# Mutating a minibinder against a histidine kinase

The target is a histidine kinase from Actinomycetota, possibly a single domain of it: MLTDRGLDAAVSGLAERCPVPVAVDIDVDPRPPGAIETAAYYVVAESLTNVGKHAGARSAAVEIHRDGPQLSIEVRDDGHGGASRTPGSGLEGLAQRVEALDGSLTIASPPGGPTIVRAELPCAS

The starting minibinder is: GYFRELNEEQWAKVYKAIREYEATMYEFGEVFKRYRENGEDPEEDAKKALKELKERYEERKKAAQ

Predicted starting complex, target first:
């Protein structure tokens, strides 16, 4: 799916499987390199999994935008917050993968919410 | 996409308000988009959307009594 149809189709599929409503807004033209697309996909997948399992959220939103040489990914939920990068968590492992691609991943999750996962990935081509 | 139409401080106010009104970010987004269709100021349109969500909340509380 991802390799054939890009992030829009792949992320829309993730959103359809999420147990809460997910708004999706993706604008990634020109298409990012494959390794960057894969990393972005997993950021969204892991973030939406956490929405379904841990956040107490009733909705989420995903935005992915390419601004020249940078791809920005943001996933927000309206849950109760308090999330962090814990050892052994999927988001901690994903942060390491993002950083290996010279990107960054941050999480803002104050008590009472929201939870916001942001990733920046270099995608100059 | 509407994330970039409000800054972080404005979004913080939105999240606090939708929690208070027992609404969702998705509901806010749908109402906000409607006001954005003809609005010139995103912050004012967000305030209008929150007012509408507040009214819905008050109607639900009244109906539950």
């Amino acid at each position: 799916m991802l390799t054939d149809r890009g992030l829009d189709a792949a992320v829309s599929g993730l959103a359809e499987r999420c147990p809460v409503p997910v708004a999706v807004d993706i604008d990634v033209d020109p298409r990012p390199p494959g390794a960057i697309e894969t990393a972005a996909y997993y950021v969204v997948a892991e973030s939406l999994t956490n929405v379904g399992k841990h956040a107490g959220a009733r909705s989420a939103a995903v935005e992915i935008h390419r601004d020249g040489p940078q791809l920005s990914i943001e996933v927000r939920d309206d849950g109760h917050g308090g999330a962090s990068r814990t050892p052994g968590s999927g988001l901690e492992g994903l942060a390491q993968r993002v950083e290996a691609l010279d990107g960054s991943l941050t999480i803002a999750s104050p008590p009472g919410g929201p939870t916001i996962v942001r990733a920046e990935l270099p995608c100059a081509s | 996409g509407y994330f970039r139409e409000l800054n972080e401080e404005q979004w913080a106010k939105v999240y606090k308000a939708i929690r208070e009104y027992e609404a969702t970010m998705y509901e806010f987004g749908e109402v906000f988009k409607r006001y954005r269709e003809n609005g010139e100021d995103p912050e004012e349109d967000a305030k209008k959307a929150l007012k509408e969500l507040k009214e819905r909340y008050e109607e639900r509380k009244k109906a539950a009594q």

All structures and outcomes here are computed predictions, not laboratory measurements.

## Design 1: G to K at position 1, Y to H at 2, W to E at 11

What comes of mutating the binder's opening loop and putting an acid in its first helix?

Result: The design ranks worse than the start, which remains the incumbent, or best design so far. Binder G1 and Y2 originally make backbone hydrogen bonds to target D25 and E63, and W11 rests against target R76. The mutant has no reliable pose, so the lost tryptophan surface is only one possible cause.

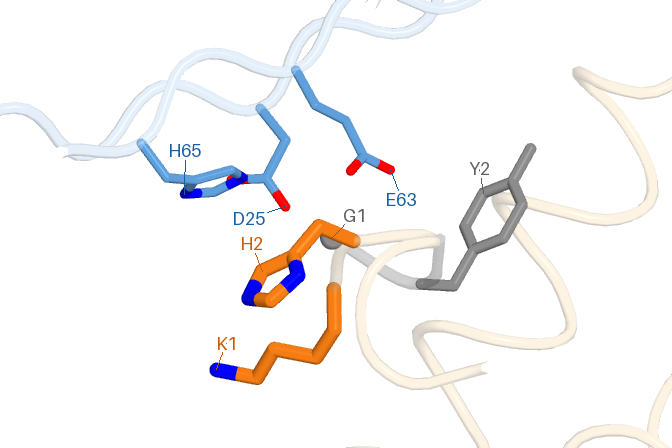
Binder mutations Y to H at position 2 and G to K at 1, with old side chains gray, new ones orange and target D25, E63 and H65 blue. Each close-up shows one of several predicted models, with close polar atoms joined by dashes; only those that persist from model to model count as bonds in the text.

## Design 2: F to H at position 3

How does a smaller, more polar ring fare in the opening loop?

Result: It is predicted to impair binding. Binder F3 lies against target A61, E63, E74 and R76, whereas the histidine version cannot be placed with confidence. This patch probably prefers a nonpolar ring.

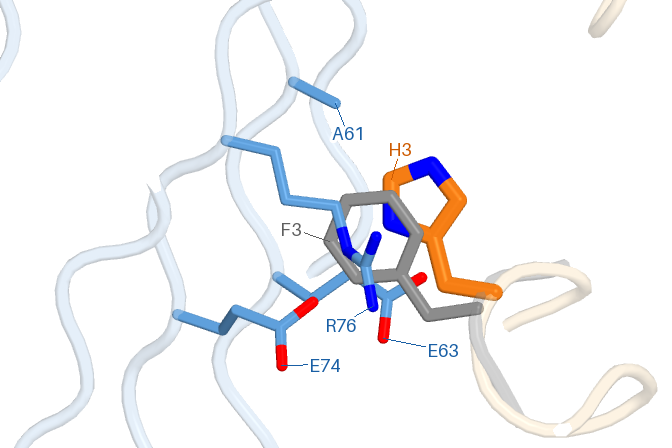
F to H at binder position 3, with target A61, E63, E74 and R76.

## Design 3: R to Y at position 4, Y to L at 15, E to Q at 22

What if two loop charges are removed and the first helix trades a ring for leucine?

Result: This is a poorer predicted binder. In the incumbent, R4 forms a salt bridge with target D67, Y15 hydrogen-bonds to target R76 and touches P114, and the E22 backbone bonds to target R58. Tyrosine cannot keep that bridge, nor leucine the hydroxyl bond, but without a dependable pose the cause stays open.

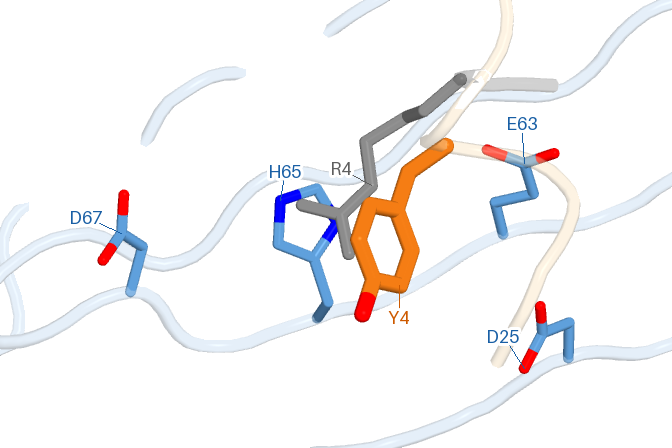
R to Y at binder position 4, with target D25, E63, H65 and D67.

## Design 4: R to Q at position 4, Y to H at 15

How do polar replacements at two of those positions compare?

Result: They are expected to reduce affinity, and no clear binding mode emerges. Glutamine lacks the charge to pair with target D67, and histidine may be too short to reach target R76. Either could matter.

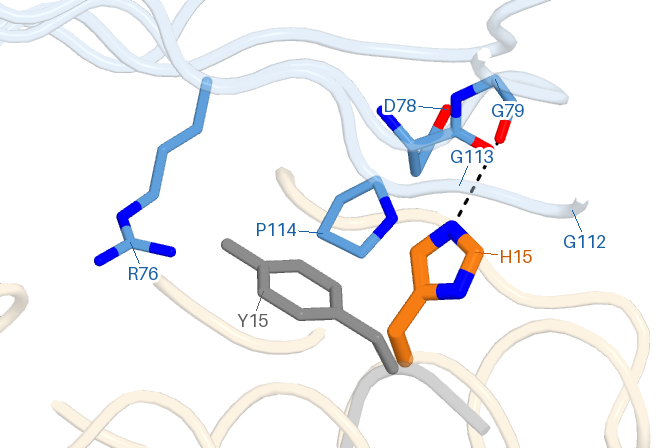
Y to H at binder position 15, with target residues including R76, D78 and P114.

## Design 5: Y to F at position 2, R to L at 4, E to D at 8, Y to E at 15

What follows from a greasier opening loop and a more acidic first helix?

Result: The design ranks worse, and its placement is uncertain. Leucine cannot form a salt bridge with target D67, the shorter binder D8 may strain the one with target R118, and glutamate offers no ring to target P114. These effects cannot be separated here.

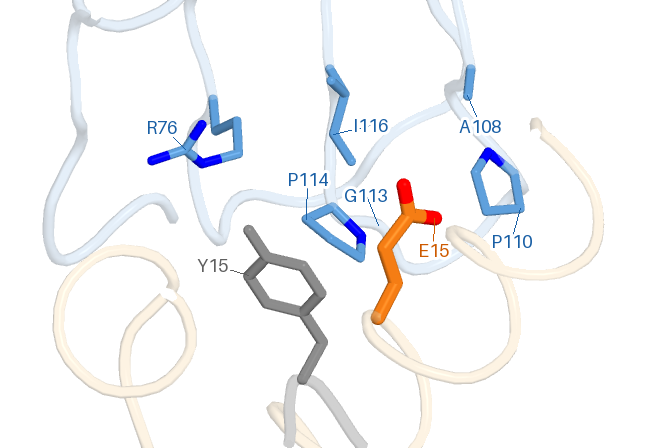
Y to E at binder position 15, with target residues including R76 and P114.

## Design 6: R to L at position 19

What does swapping a charge for a hydrophobic side chain in the first helix do?

Result: The mutation is predicted to impair binding. Binder R19 hydrogen-bonds to the backbone of target G79 and G112. A leucine side chain cannot do so, which may explain why no convincing complex appears.

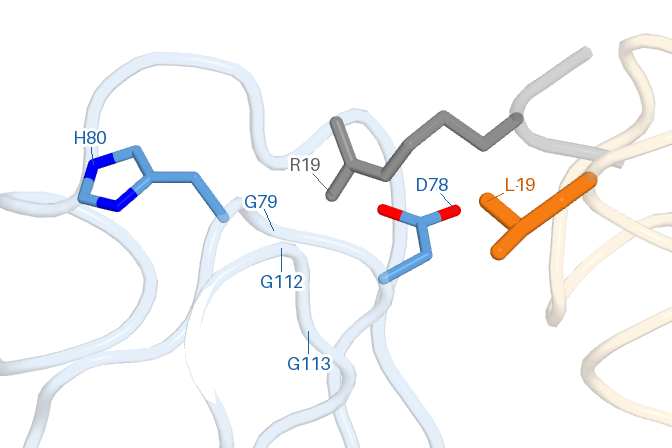
R to L at binder position 19, with target D78, G79, H80, G112 and G113.

## Design 7: Y to D at position 15, E to Y at 22, A to N at 23, M to R at 25

How does the binder respond to mutations running from its first helix into its second?

Result: It becomes a poorer predicted binder, with no settled pose. The incumbent's E22 and A23 backbones bond to target R58, and its M25 nestles among target A60, A61, R76, D77 and D78. Burying a charge there is plausibly costly, though losing binder Y15 or altering the loop could also contribute.

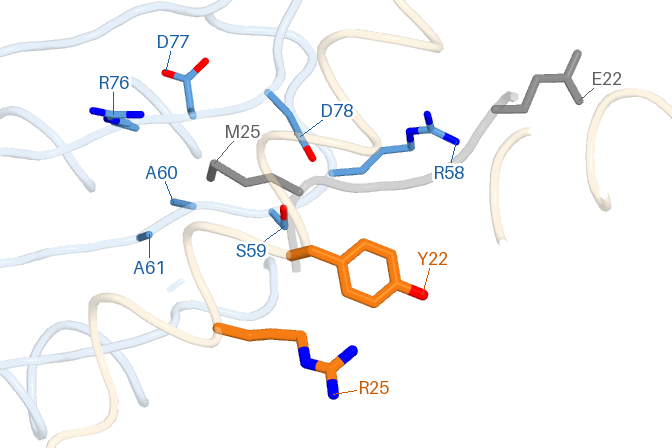
M to R at binder position 25 and E to Y at 22, laid onto the earlier pose, with target R58 to A61 and R76 to D78.

## Design 8: Y to F at position 2

Does this loop tyrosine's hydroxyl matter?

Result: The design ranks about the same, so the incumbent stays. The residue's backbone hydrogen bond moves from target E63 to D25, and binder G1 loses its own bond to D25. Contact through the backbone probably makes the hydroxyl dispensable.

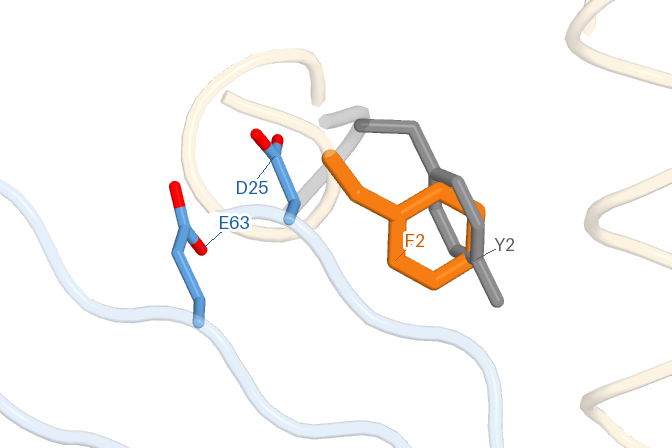
Y to F at binder position 2, with target D25 and E63.

## Design 9: G to F at position 1, F to R at 3, R to K at 19, E to M at 22

What happens when three loop mutations join a shorter basic residue in the first helix?

Result: The combination is expected to reduce affinity, and its pose is unreliable. Arginine replaces the ring lying on target A61 and E63, while lysine may not reproduce the bonds to target G79 and G112. Both are suspects, but neither is isolated.

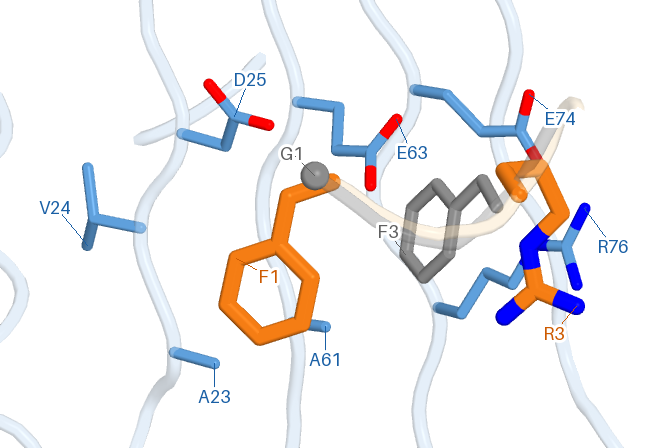
F to R at binder position 3 and G to F at 1, laid onto the earlier pose, with target residues including D25, A61 and E63.

## Design 10: T to K at position 24, M to L at 25

How do neighboring mutations at the entrance to the second helix fare?

Result: Together they rank worse and leave the binding mode unresolved. Binder T24 originally leans on target R58, so lysine might bring like charges together. The pair alone cannot reveal what leucine contributes.

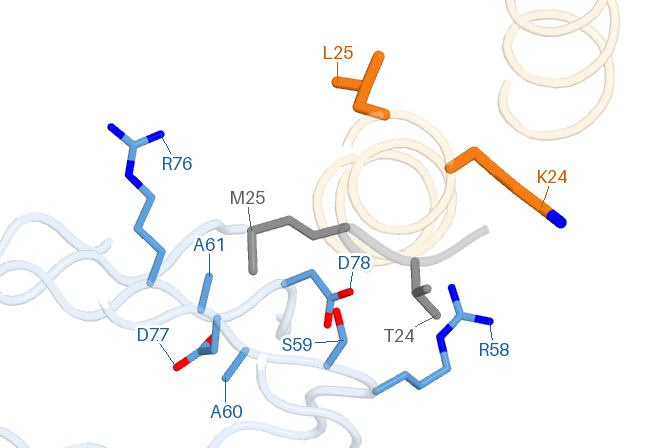
M to L at binder position 25 and T to K at 24, laid onto the earlier pose, with target R58 to A61 and R76 to D78.

## Design 11: M to L at position 25

What does the leucine do by itself?

Result: It is predicted to improve binding, and this design becomes the incumbent. Binder L25 keeps methionine's backbone bonds to target S59 and D78 and all its packing partners, so a less flexible side chain may simply fit better. Binder Y2 and F3 shift their backbone bonds from target E63 to D25, which G1 releases, and F3 now touches target A23. The comparison points to binder K24 as the liability in design 10.

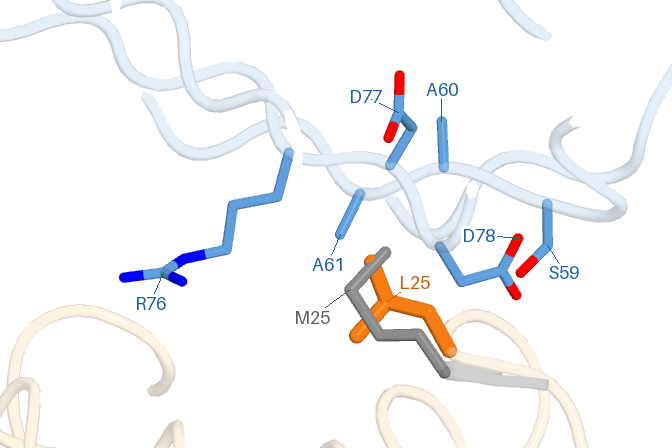
M to L at binder position 25, with target S59 to A61 and R76 to D78.

## Design 12: Y to H at position 26, K to R at 33, E to D at 43, K to E at 47

With L25 in place, what is the effect of mutating the second and third helices?

Result: This is a better predicted binder, and all four mutations carry forward. Binder H26 still covers target P21, V22 and A23 but drops the backbone bond to S59. Binder R33 only grazes target V24, where lysine made a hydrogen bond, and positions 43 and 47 make no lasting contact. Elsewhere, binder Y2, I18 and T24 gain packing against target D25, D78 and S59 respectively, while other contacts disappear. These mixed changes do not clearly explain the gain.

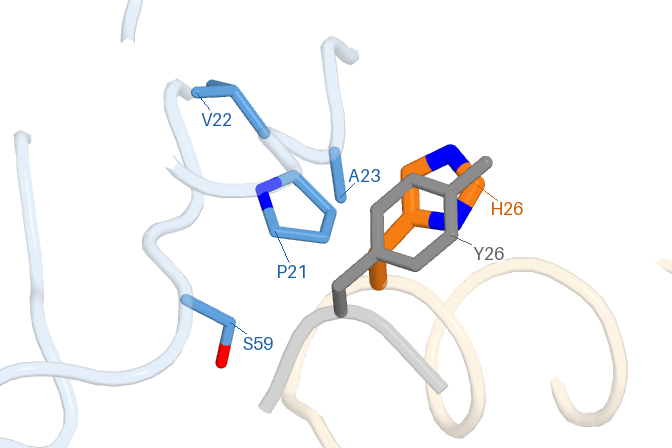
Y to H at binder position 26, with target P21, V22, A23 and S59.

## Design 13: Y to F at position 2, E to D at 22, A to I at 23, L to F at 25

What if an aromatic ring starts the second helix, alongside three loop mutations?

Result: The design ranks far worse, with no trustworthy pose. Phenylalanine may be too bulky for the site binder L25 fills beside target A60 and A61, and isoleucine may disturb the loop's backbone bond to target R58. Binder F2 is a less likely cause, having been neutral earlier.

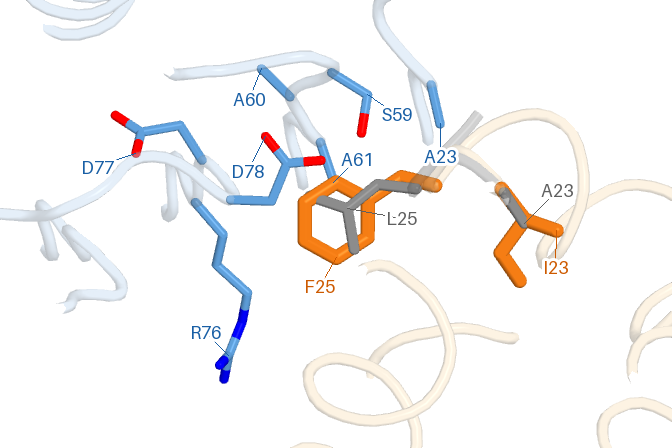
L to F at binder position 25 and A to I at 23, with target residues including S59, A60, A61 and D78.

## Design 14: L to Q at position 25

How does a polar side chain of similar size compare with leucine?

Result: It is expected to reduce affinity sharply. Binder L25 sits against target S59, A60, A61, D77 and D78, while the glutamine version finds no definite placement. Since methionine also occupies this site, the likely problem is burying a polar amide.

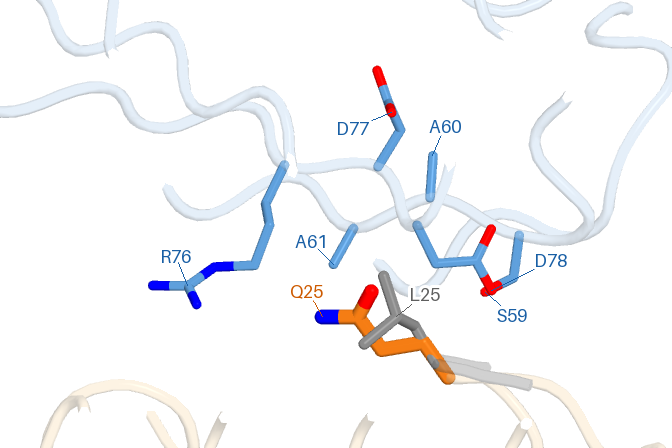
L to Q at binder position 25, with target S59 to A61 and R76 to D78.

## Design 15: G to L at position 29, A to F at 46

What does extra hydrophobic bulk in the second and third helices bring?

Result: The pair is expected to enhance affinity and joins the incumbent. Binder L29 reaches target A23, where glycine made no stable contact, and may also steady its helix. Binder F46 has no persistent target contact, so any contribution is probably indirect. Binder R4 gains a salt bridge with target E63, while binder E8 loses one with target R76 but escapes the like charge of E74. Neither mutation can take sole credit.

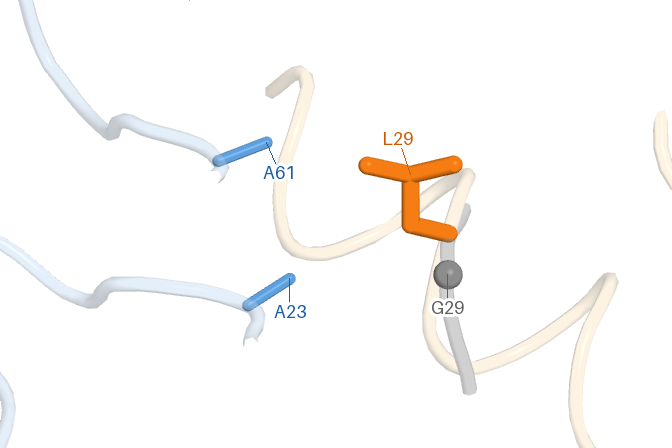
G to L at binder position 29, with target A23 and A61.

## Design 16: L to I at position 6, K to A at 16, D to A at 45

What comes of reshaping a loop side chain and turning two helix charges into alanines?

Result: The design ranks better and becomes the incumbent. None of these positions holds a target contact before or after. Binder Y15 regains a hydrogen bond to the target D77 backbone, while binder F3 and R4 lose some packing. The contacts leave the gain unexplained, though alanine may stabilize the helices.

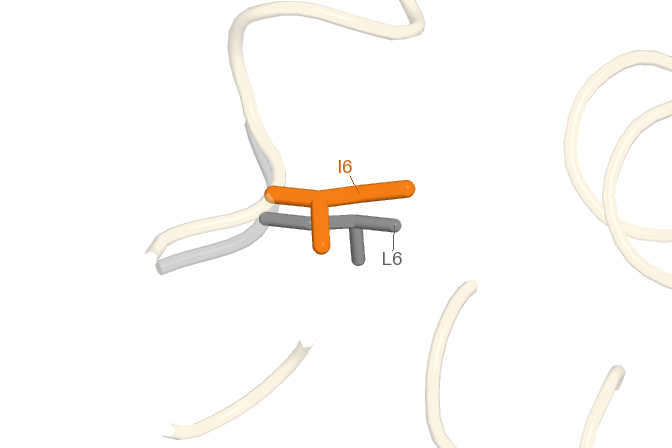
L to I at binder position 6, with no target residue close enough to draw.

## Which design ranks best overall?

Design 16 does, and it is a far better predicted binder than the start. It carries the mutations of designs 11, 12, 15 and 16, and its interface is modelled with confidence.

Its sequence is: GYFREINEEQWAKVYAAIREYEATLHEFLEVFRRYRENGEDPDEAFEKALKELKERYEERKKAAQ

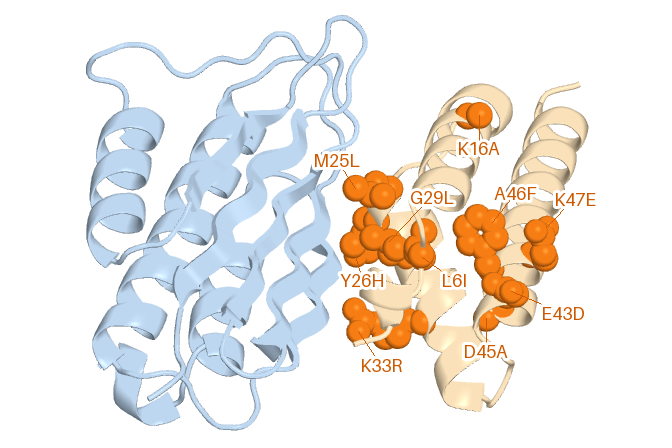
The final complex, with the target pale blue, the binder pale orange and side chains that differ from the start as orange spheres.

## What does this target want from a binder?

The predictions favor a medium-sized aliphatic side chain at binder position 25, packed among target A60, A61 and R76 to D78, with leucine ahead of methionine. They also favor a nonpolar ring at binder position 3, in a loop whose backbone bonds to target D25 and D27. Binder R19 is preferred over leucine, although it has no steady contact in the final interface.

Other positions are supported less directly. The best design keeps aromatic W11 on target R76, aromatic Y15 on target D78 and P114, basic R4 at target H65, and acidic E8 paired with target R118. Its H26, L29 and R33 offer a ring, a hydrophobic side chain and a hydrogen-bond donor to target P21 through V24.

The predictions disfavor glutamine at binder position 25, histidine at 3, and lysine at 24 beside target R58. Charged or aromatic residues at 25 and replacements for binder R4, W11 or Y15 also look risky, though they appear only in combination with other mutations.